# A nanobody against a STAS domain-containing protein

The target is a STAS domain-containing protein from unclassified Acidobacteriota.

Target sequence: MTNIGIKERRVEGVTILDADGQGRICLRFGASTVPLPKAVQSLLEEGQNHILLNLAGVTYIDADGLLELVSTWITLNENGGQIKVVHLTPKLRELMANTKVLTLFEVYENESQAVDSFGNCTFATAQ

Starting nanobody, numbered sequentially along its chain: QVQLQESGGGLVQPGGSLRLSCAASGFLSSYPLLRWYRQAPGEEREFVAFIVPSFGLTNYADSVKGRFTISRDNGKNTLYLQMNSLKPEDTAVYFCVASDSRGRDSWGQGTQVTVSS

A model of the two together, with the target as the first chain:
């Protein structure tokens, strides 16, 4: 089972989760292994309500990975948060569309547009 | 905490069908995510299927797609797995799982399915 690594950064009040790897989303958050839904629950408890998932480094997700995406969306949606996606590869977009998981997510072509969509933009909006 | 009990397992010939049931001590409608997992001897637990009832969203592992169907009844206390065209590789203990909105899982005890001639 191959794990996709996730790195966290912050931009304009949005927490960006950069996913990188080949194969399956079997969660690793930072240096430790934490299920993505649990990681975002911790972010919510820290007051991070706006989550942007960057999938540029991901070309394939198996059924377990799709489950983790759905679980993450449920966790945020039911607890006062928002999750959006940036940089879907064509292959991954088709997979998510065919499984209807895509219907849960707003997808953006670039990070600035995605960050602006949360309404917490200072520099991108000012431009 | 919901308590879950699976039933409907047994011995079946290849190509046969079984319907697994997962009875809950409370309303499954309080659980936004319901799943089936299975575990063969000496193997790790394997995802089989999930349902998000409020959105009518279902998904399946590639190994069972087109053969298995996850559903729940309108009474919302029972989760089902309809298993058709069973193969020897489907032999496993099957578990139902209910996840609350905080990602906390309640697991059933499991029911054995054996596919053998």
């Amino acid at each position: 089972m191959t794990n996709i690594g996730i790195k966290e950064r912050r931009v304009e009040g949005v927490t960006i989760l950069d996913a990188d790897g080949q194969g399956r989303i079997c969660l690793r958050f930072g240096a430790s292994t934490v299920p993505l839904p649990k990681a975002v629950q911790s972010l919510l408890e820290e007051g991070q309500n706006h989550i942007l998932l960057n999938l540029a480094g991901v070309t394939y997700i198996d059924a377990d990975g799709l489950l983790e995406l759905v679980s993450t969306w449920i966790t945020l949606n039911e607890n006062g948060g928002q999750i959006k996606v940036v940089h879907l590869t064509p292959k991954l977009r088709e997979l998510m569309a065919n499984t209807k998981v895509l219907t849960l997510f707003e997808v953006y072509e670039n990070e600035s547009q995605a960050v602006d969509s949360f309404g917490n933009c200072t520099f991108a909006t000012a431009q | 905490q919901v308590q879950l009990q699976e039933s409907g397992g047994g011995l079946v010939q290849p190509g046969g069908s079984l319907r697994l049931s997962c009875a809950a001590s409370g309303f499954l409608s309080s659980y936004p995510l319901l799943r089936w997992y299975r575990q063969a001897p000496g193997e790790e637990r394997e995802f089989v299927a999930f349902i998000v009832p409020s959105f009518g969203l279902t998904n399946y592992a590639d190994s069972v797609k087109g053969r298995f169907t996850i559903s729940r009844d309108n009474g919302k206390n029972t989760l089902y797995l309809q298993m058709n065209s069973l193969k020897p590789e489907d032999t496993a203990v099957y578990f139902c799982v209910a996840s609350d909105s905080r990602g906390r899982d309640s697991w059933g005890q499991g029911t054995q399915v054996t596919v053998s001639s």

Every structure and every verdict on binding here is computed, and none is measured.

## Step 1: Position 50

We begin with leucine in place of Phe50, in the nanobody's CDR2, where the ring rests against the target's helical residues Leu67 and Val70. The predicted effect is strongly negative, so the starting design remains our baseline. The variant has no reliable bound arrangement. Leucine is still hydrophobic, which suggests that this patch needs the ring's size or flat shape too.

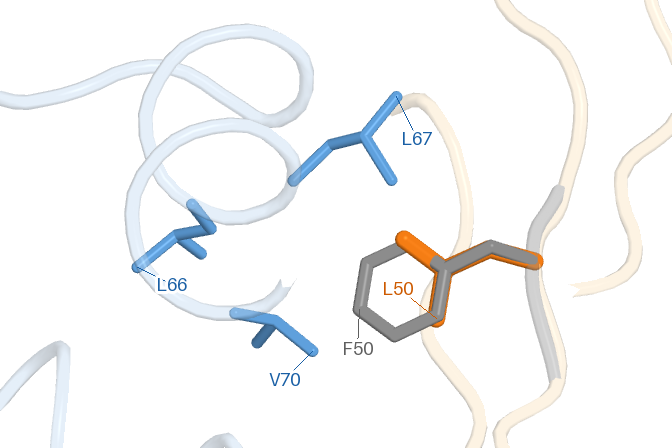
The Phe50 to leucine swap near target Leu66, Leu67 and Val70, with the old side chain gray, the new one orange and the target's residues blue. These views use one predicted model apiece and draw its polar contacts as dashes; some don't hold up in repeat predictions, and the text doesn't count them.

## Step 2: Positions 50, 59 and 101

Now take lysine in place of Phe50, tyrosine in place of Asn59 and leucine in place of Ser101. Asn59 only grazes the target's Leu66 and Thr99. Ser101, in CDR3, touches target Glu78 and hydrogen-bonds through its backbone to Asn79.

Together they have a large negative predicted effect, and we discard them. No dependable pose emerges. A charge on the hydrophobic patch is a plausible cause, but we cannot separate the swaps.

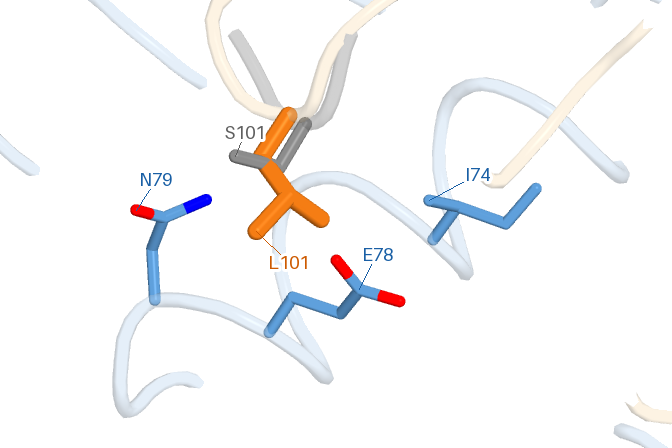
The Ser101 to leucine swap beside target Ile74, Glu78 and Asn79.

## Step 3: Position 101

What about alanine in place of Ser101, next to the target's Glu78 and Asn79? The predicted effect is neutral, and the baseline keeps serine. Alanine preserves both the Glu78 contact and the backbone bond to Asn79, so the hydroxyl seems to contribute little.

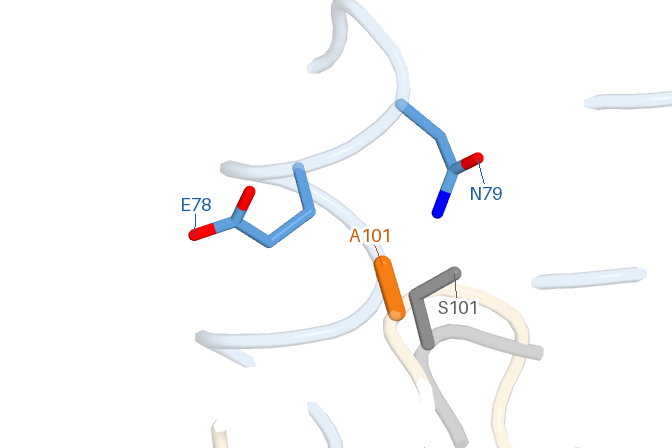
The Ser101 to alanine swap with target Glu78 and Asn79.

## Step 4: Position 33

We move to CDR1, with tyrosine in place of Leu33, which lies against the target's Leu67. Here the predicted effect is sharply negative, and leucine stays. The nanobody can no longer be placed with confidence, perhaps because a long, rigid ring cannot fit so close to the helix.

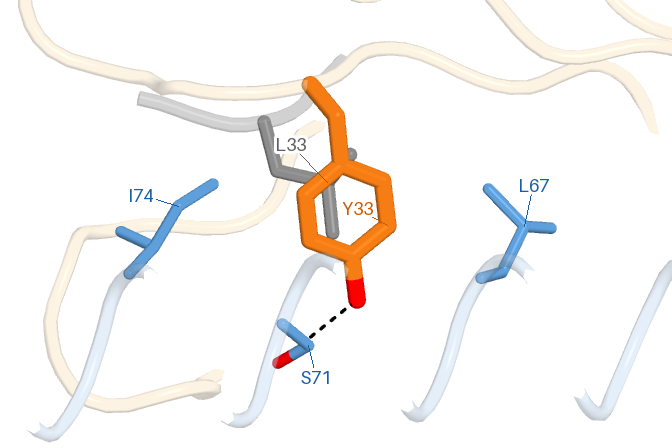
The Leu33 to tyrosine swap near target Leu67, Ser71 and Ile74.

## Step 5: Positions 32, 50 and 57

This step puts leucine in place of Pro32, aspartate in place of Phe50 and glutamine in place of Leu57. On the target, Pro32 meets Ile74, Phe50 covers Leu67 and Val70, and Leu57 reaches Val70 and Lys100.

A strongly negative predicted effect rules the set out, and the pose is uncertain. Burying aspartate among hydrocarbon side chains should be costly, though either companion swap could also hurt.

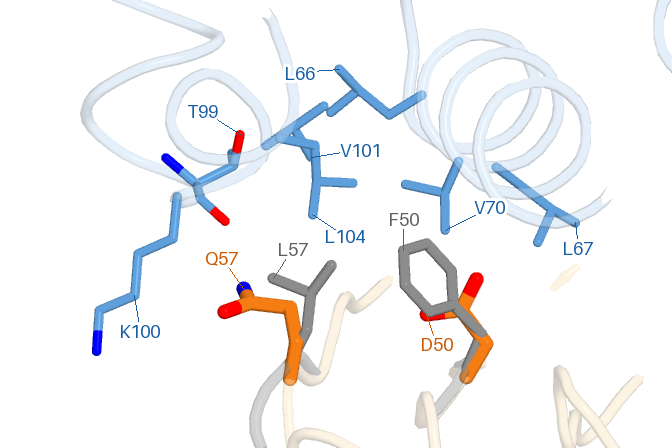
The Leu57 to glutamine and Phe50 to aspartate swaps near target Leu67, Val70 and Lys100.

## Step 6: Position 57

Next comes alanine in place of Leu57, the CDR2 residue touching target Val70 and Lys100. The predicted effect is positive, and this becomes the baseline.

Ala57 gives up Val70, keeps Lys100 and picks up the target's Val101. The nanobody's Phe55 now reaches target Thr103, and its Thr58 forms a backbone-to-backbone hydrogen bond with target Thr99, although its Val52 loses Ile74. A smaller side chain probably lets the loop settle closer.

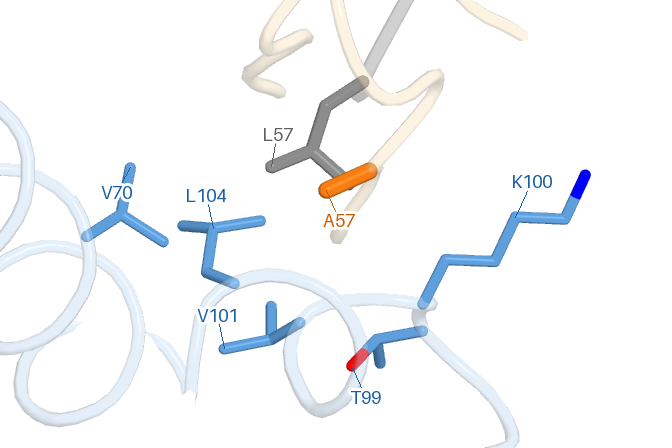
The Leu57 to alanine swap among target Val70, Thr99, Lys100 and Val101.

## Step 7: Position 52

Consider methionine in place of Val52, a CDR2 residue that now just brushes the target's Val70. The predicted effect is negative by a wide margin, so we keep valine. With no trustworthy complex to inspect, we can only infer that the longer chain crowds the interface or disturbs the loop.

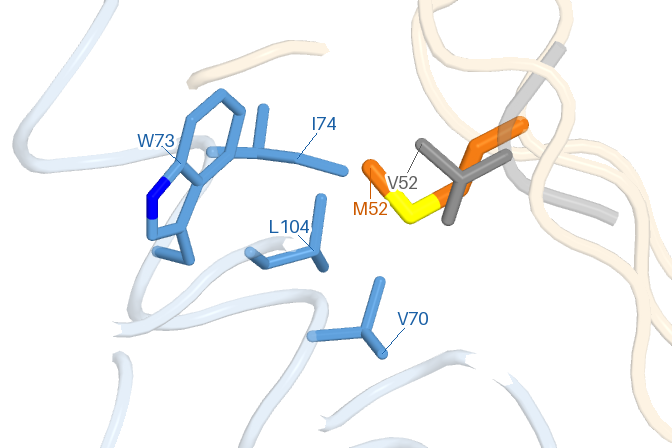
The Val52 to methionine swap near target Val70, Trp73, Ile74 and Leu104.

## Step 8: Position 105

Here we have glutamine in place of Asp105, a CDR3 residue with no lasting contact with the target. Its predicted effect is strongly negative, and aspartate stays. The pose becomes unreliable, which the contacts do not explain. Aspartate might support the shape of CDR3.

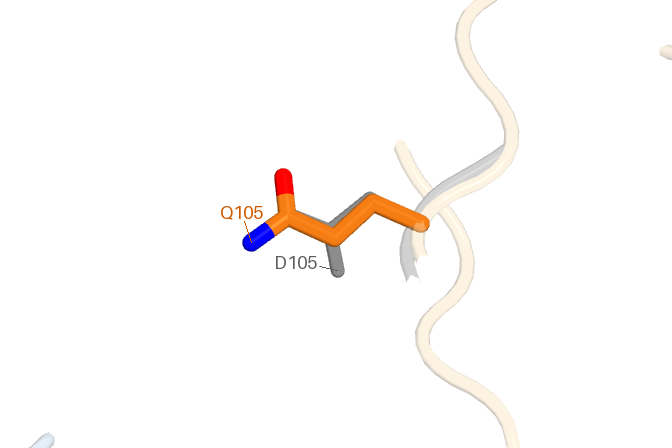
The Asp105 to glutamine swap, with no target residue close enough to draw.

## Step 9: Positions 50, 58 and 101

We combine valine in place of Phe50, glutamine in place of Thr58 and threonine in place of Ser101. The old residues supply, respectively, the contact with target Leu67 and Val70, the backbone bond to Thr99, and the link to Glu78 and Asn79.

The baseline holds, because the predicted effect is heavily negative. No convincing pose remains. Losing the ring could be enough, as in step 1, but the other swaps may add to it.

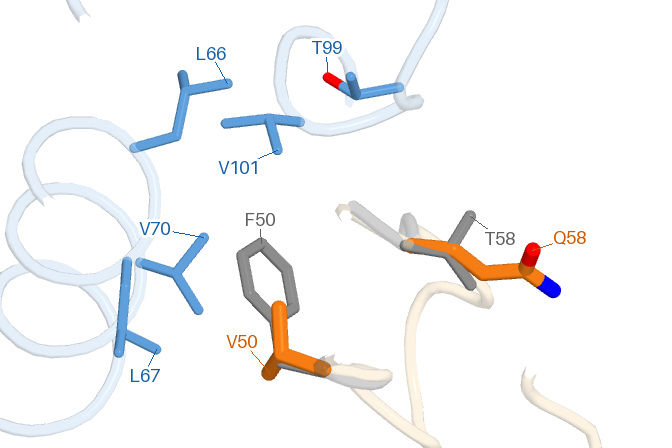
The Phe50 to valine and Thr58 to glutamine swaps near target Leu67, Val70 and Thr99.

## Step 10: Position 55

Now try glutamine in place of Phe55, whose ring sits in CDR2 against the target's Trp73, Thr103 and Leu104. The predicted effect is essentially nil, and we retain phenylalanine. Glutamine keeps only the Leu104 contact, so the ring's wider reach appears dispensable.

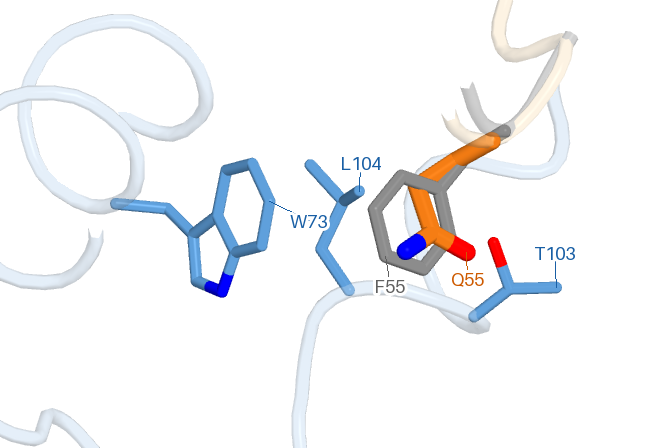
The Phe55 to glutamine swap with target Trp73, Thr103 and Leu104.

## Step 11: Position 55

At the same spot, facing the same target residues, we put leucine in place of Phe55. This time the predicted effect is negative, and the swap is dropped.

Leucine also holds only Leu104, but the nanobody's Ala57 loses target Val101 as well. Since glutamine is tolerated, hydrophobicity cannot be the deciding factor. Leucine's branched shape may nudge the loop out of position.

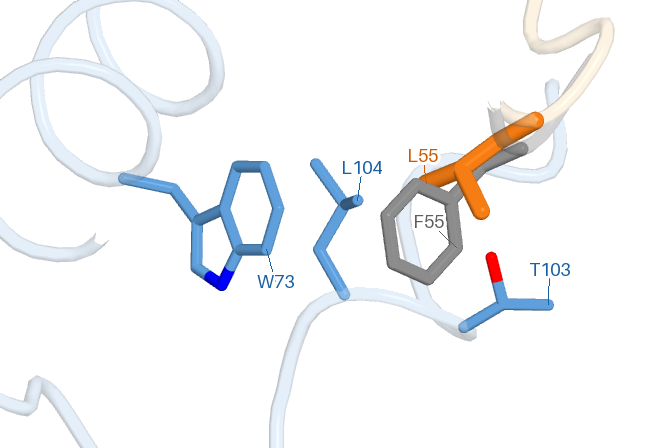
The Phe55 to leucine swap with target Trp73, Thr103 and Leu104.

## Step 12: Positions 55, 58 and 59

Staying in CDR2, we take tyrosine in place of Phe55, isoleucine in place of Thr58 and glycine in place of Asn59. Phe55 touches target Trp73, Thr103 and Leu104, while Thr58 bonds to Thr99 and Asn59 leans against it.

The predicted effect comes out neutral, leaving the baseline unchanged. Tyr55 keeps Trp73 and Leu104, and Ile58 keeps the hydrogen bond, which needs only backbone atoms. Gly59 hardly reaches Thr99, but the nanobody's Phe50 gains target Val101. Small gains and losses may cancel.

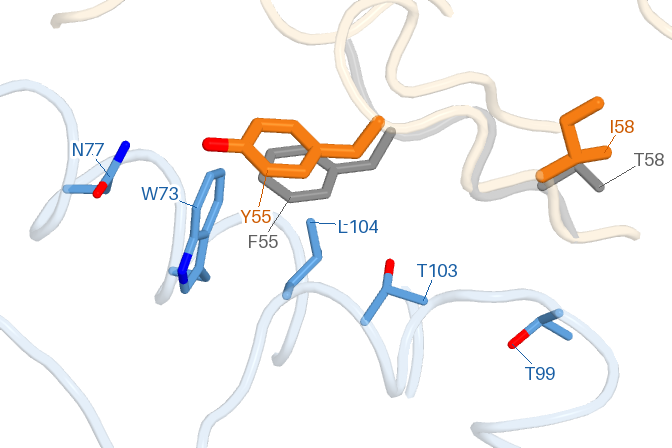
The Phe55 to tyrosine and Thr58 to isoleucine swaps near target Trp73, Thr99, Thr103 and Leu104.

## Step 13: Position 101

We return to CDR3 with glycine in place of Ser101, which touches target Glu78 and bonds to Asn79. With a positive predicted effect, glycine joins Ala57 in the baseline.

Gly101 loses the Glu78 contact but keeps the backbone bond. Elsewhere, the nanobody's Pro32 gains target Glu78, its Phe50 gains Val101 and its Asn59 gains Leu66. Alanine made no difference here, so the benefit may require removing the side chain entirely, or glycine's extra backbone freedom.

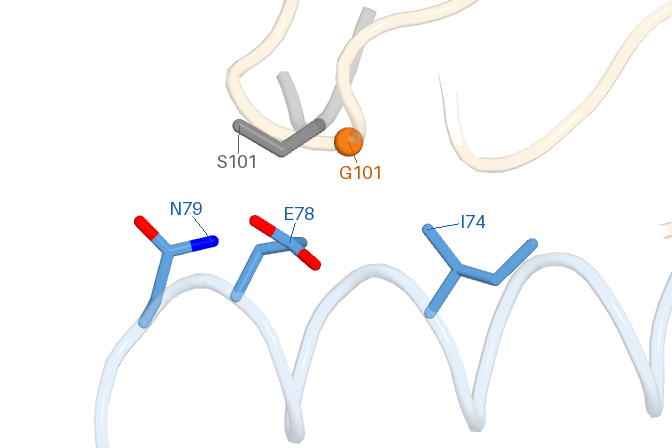
The Ser101 to glycine swap beside target Ile74, Glu78 and Asn79.

## Step 14: Positions 33, 50 and 56

Next are lysine in place of Leu33, methionine in place of Phe50 and tyrosine in place of Gly56. On the target, Leu33 now contacts Leu67 and Ile74, Phe50 spans Leu67, Val70 and Val101, and Gly56 skims Thr99 and Lys100.

The predicted effect is strongly negative, and none is kept. The variant finds no settled pose. A charge in the hydrophobic center, the missing ring and bulk replacing glycine could each be responsible.

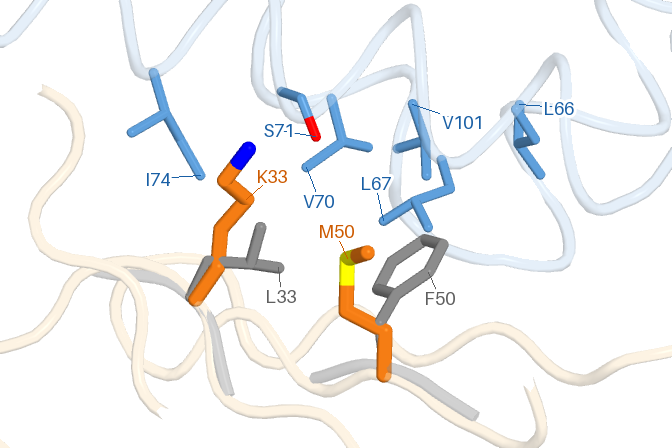
The Leu33 to lysine and Phe50 to methionine swaps near target Leu67, Val70, Ile74 and Val101.

## Step 15: Positions 30, 59 and 103

Now we have arginine in place of Ser30, valine in place of Asn59 and lysine in place of Gly103. Asn59 rests on target Leu66 and Thr99, while Ser30 in CDR1 and Gly103 in CDR3 make no consistent contact.

For this set the predicted effect is positive, and all three enter the baseline. Val59 adds target Ala63 to its neighbors, whereas Arg30 and Lys103 do not engage. The nanobody's Phe50 gains target Leu66, and its Arg102 gains Glu78 as its Pro32 loses it. Valine plausibly suits this nonpolar patch, but no variant isolates its contribution.

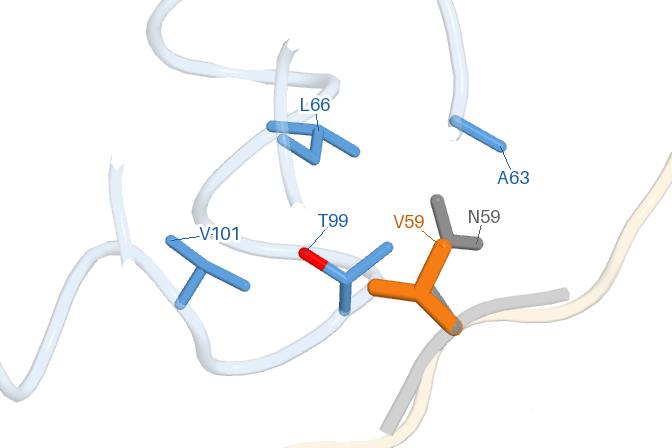
The Asn59 to valine swap among target Ala63, Leu66, Thr99 and Val101.

## Step 16: Positions 33, 56 and 102

Take isoleucine in place of Leu33, histidine in place of Gly56 and asparagine in place of Arg102. Leu33 touches target Leu67 and Ile74, and Gly56 lightly meets Thr99 and Lys100. Arg102 lies against target Glu78, forming a salt bridge and a hydrogen bond to its backbone.

The predicted effect is negative, so the baseline stands. Ile33 and the nanobody's Val52 both gain target Val70, but His56 only brushes Lys100, and Asn102 trades Glu78 for a faint touch on Thr75. The nanobody's Phe47 loses Leu67, its Phe55 loses Thr103 and its Gly101 loses the Asn79 bond. Such scattered losses suggest a shifted fit, with no single swap clearly responsible.

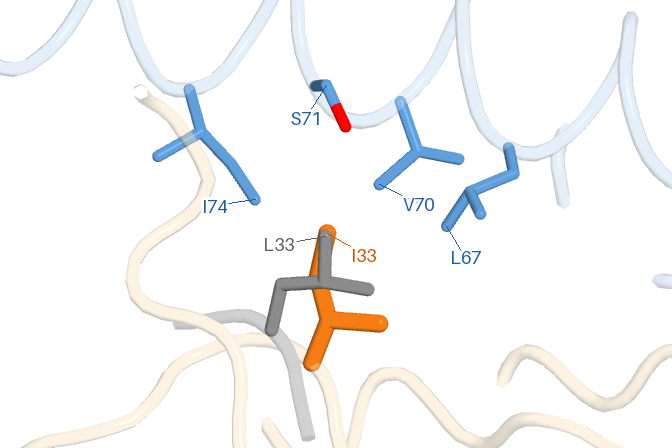
The Leu33 to isoleucine swap near target Leu67, Val70, Ser71 and Ile74.

## Step 17: Position 102

Here is serine in place of Arg102, the salt-bridge partner of target Glu78. The predicted effect is neutral, and arginine stays. Serine makes no regular contact, so the bridge apparently adds little, as is common for ion pairs exposed to water. Its loss alone is therefore unlikely to explain step 16.

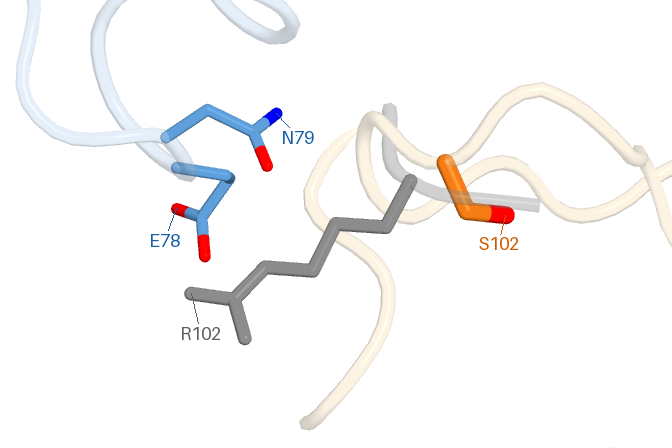
The Arg102 to serine swap with target Glu78 and Asn79.

## What the target wants

The best design overall comes from step 15 and carries Arg30, Ala57, Val59, Gly101 and Lys103. Its predicted binding is far better than the starting design's, and its interface is modelled with confidence.

Final sequence: QVQLQESGGGLVQPGGSLRLSCAASGFLSRYPLLRWYRQAPGEEREFVAFIVPSFGATVYADSVKGRFTISRDNGKNTLYLQMNSLKPEDTAVYFCVASDGRKRDSWGQGTQVTVSS

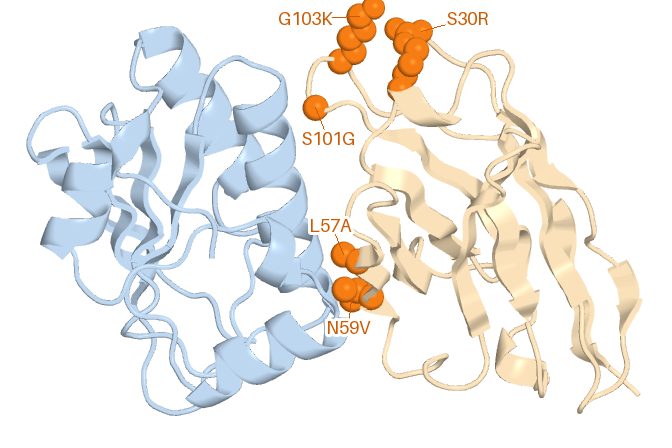
The whole final complex, with the target pale blue, the nanobody pale orange and the side chains that differ from the start as orange spheres.

The predictions favor hydrophobic cover over the target's helical Ala63, Leu66, Leu67, Val70 and Ile74. The nanobody provides it with Phe50 and Leu33, supported by Pro32, Arg35, framework Phe47 and Val59. Position 50 appears to need its aromatic ring, and position 33 a moderate aliphatic side chain.

Around that center, they favor small residues and backbone hydrogen bonds. That means alanine at nanobody position 57, beside the bond from Thr58 to target Thr99, and glycine at position 101, bonding to target Asn79. Position 55 accepts phenylalanine or glutamine, and the salt bridge from position 102 looks optional.

The predictions argue against leucine at nanobody positions 50 or 55, tyrosine at 33, methionine at 52 and, less directly, new charges in the hydrophobic center. They also favor keeping Asp105, even though it makes no steady contact with the target.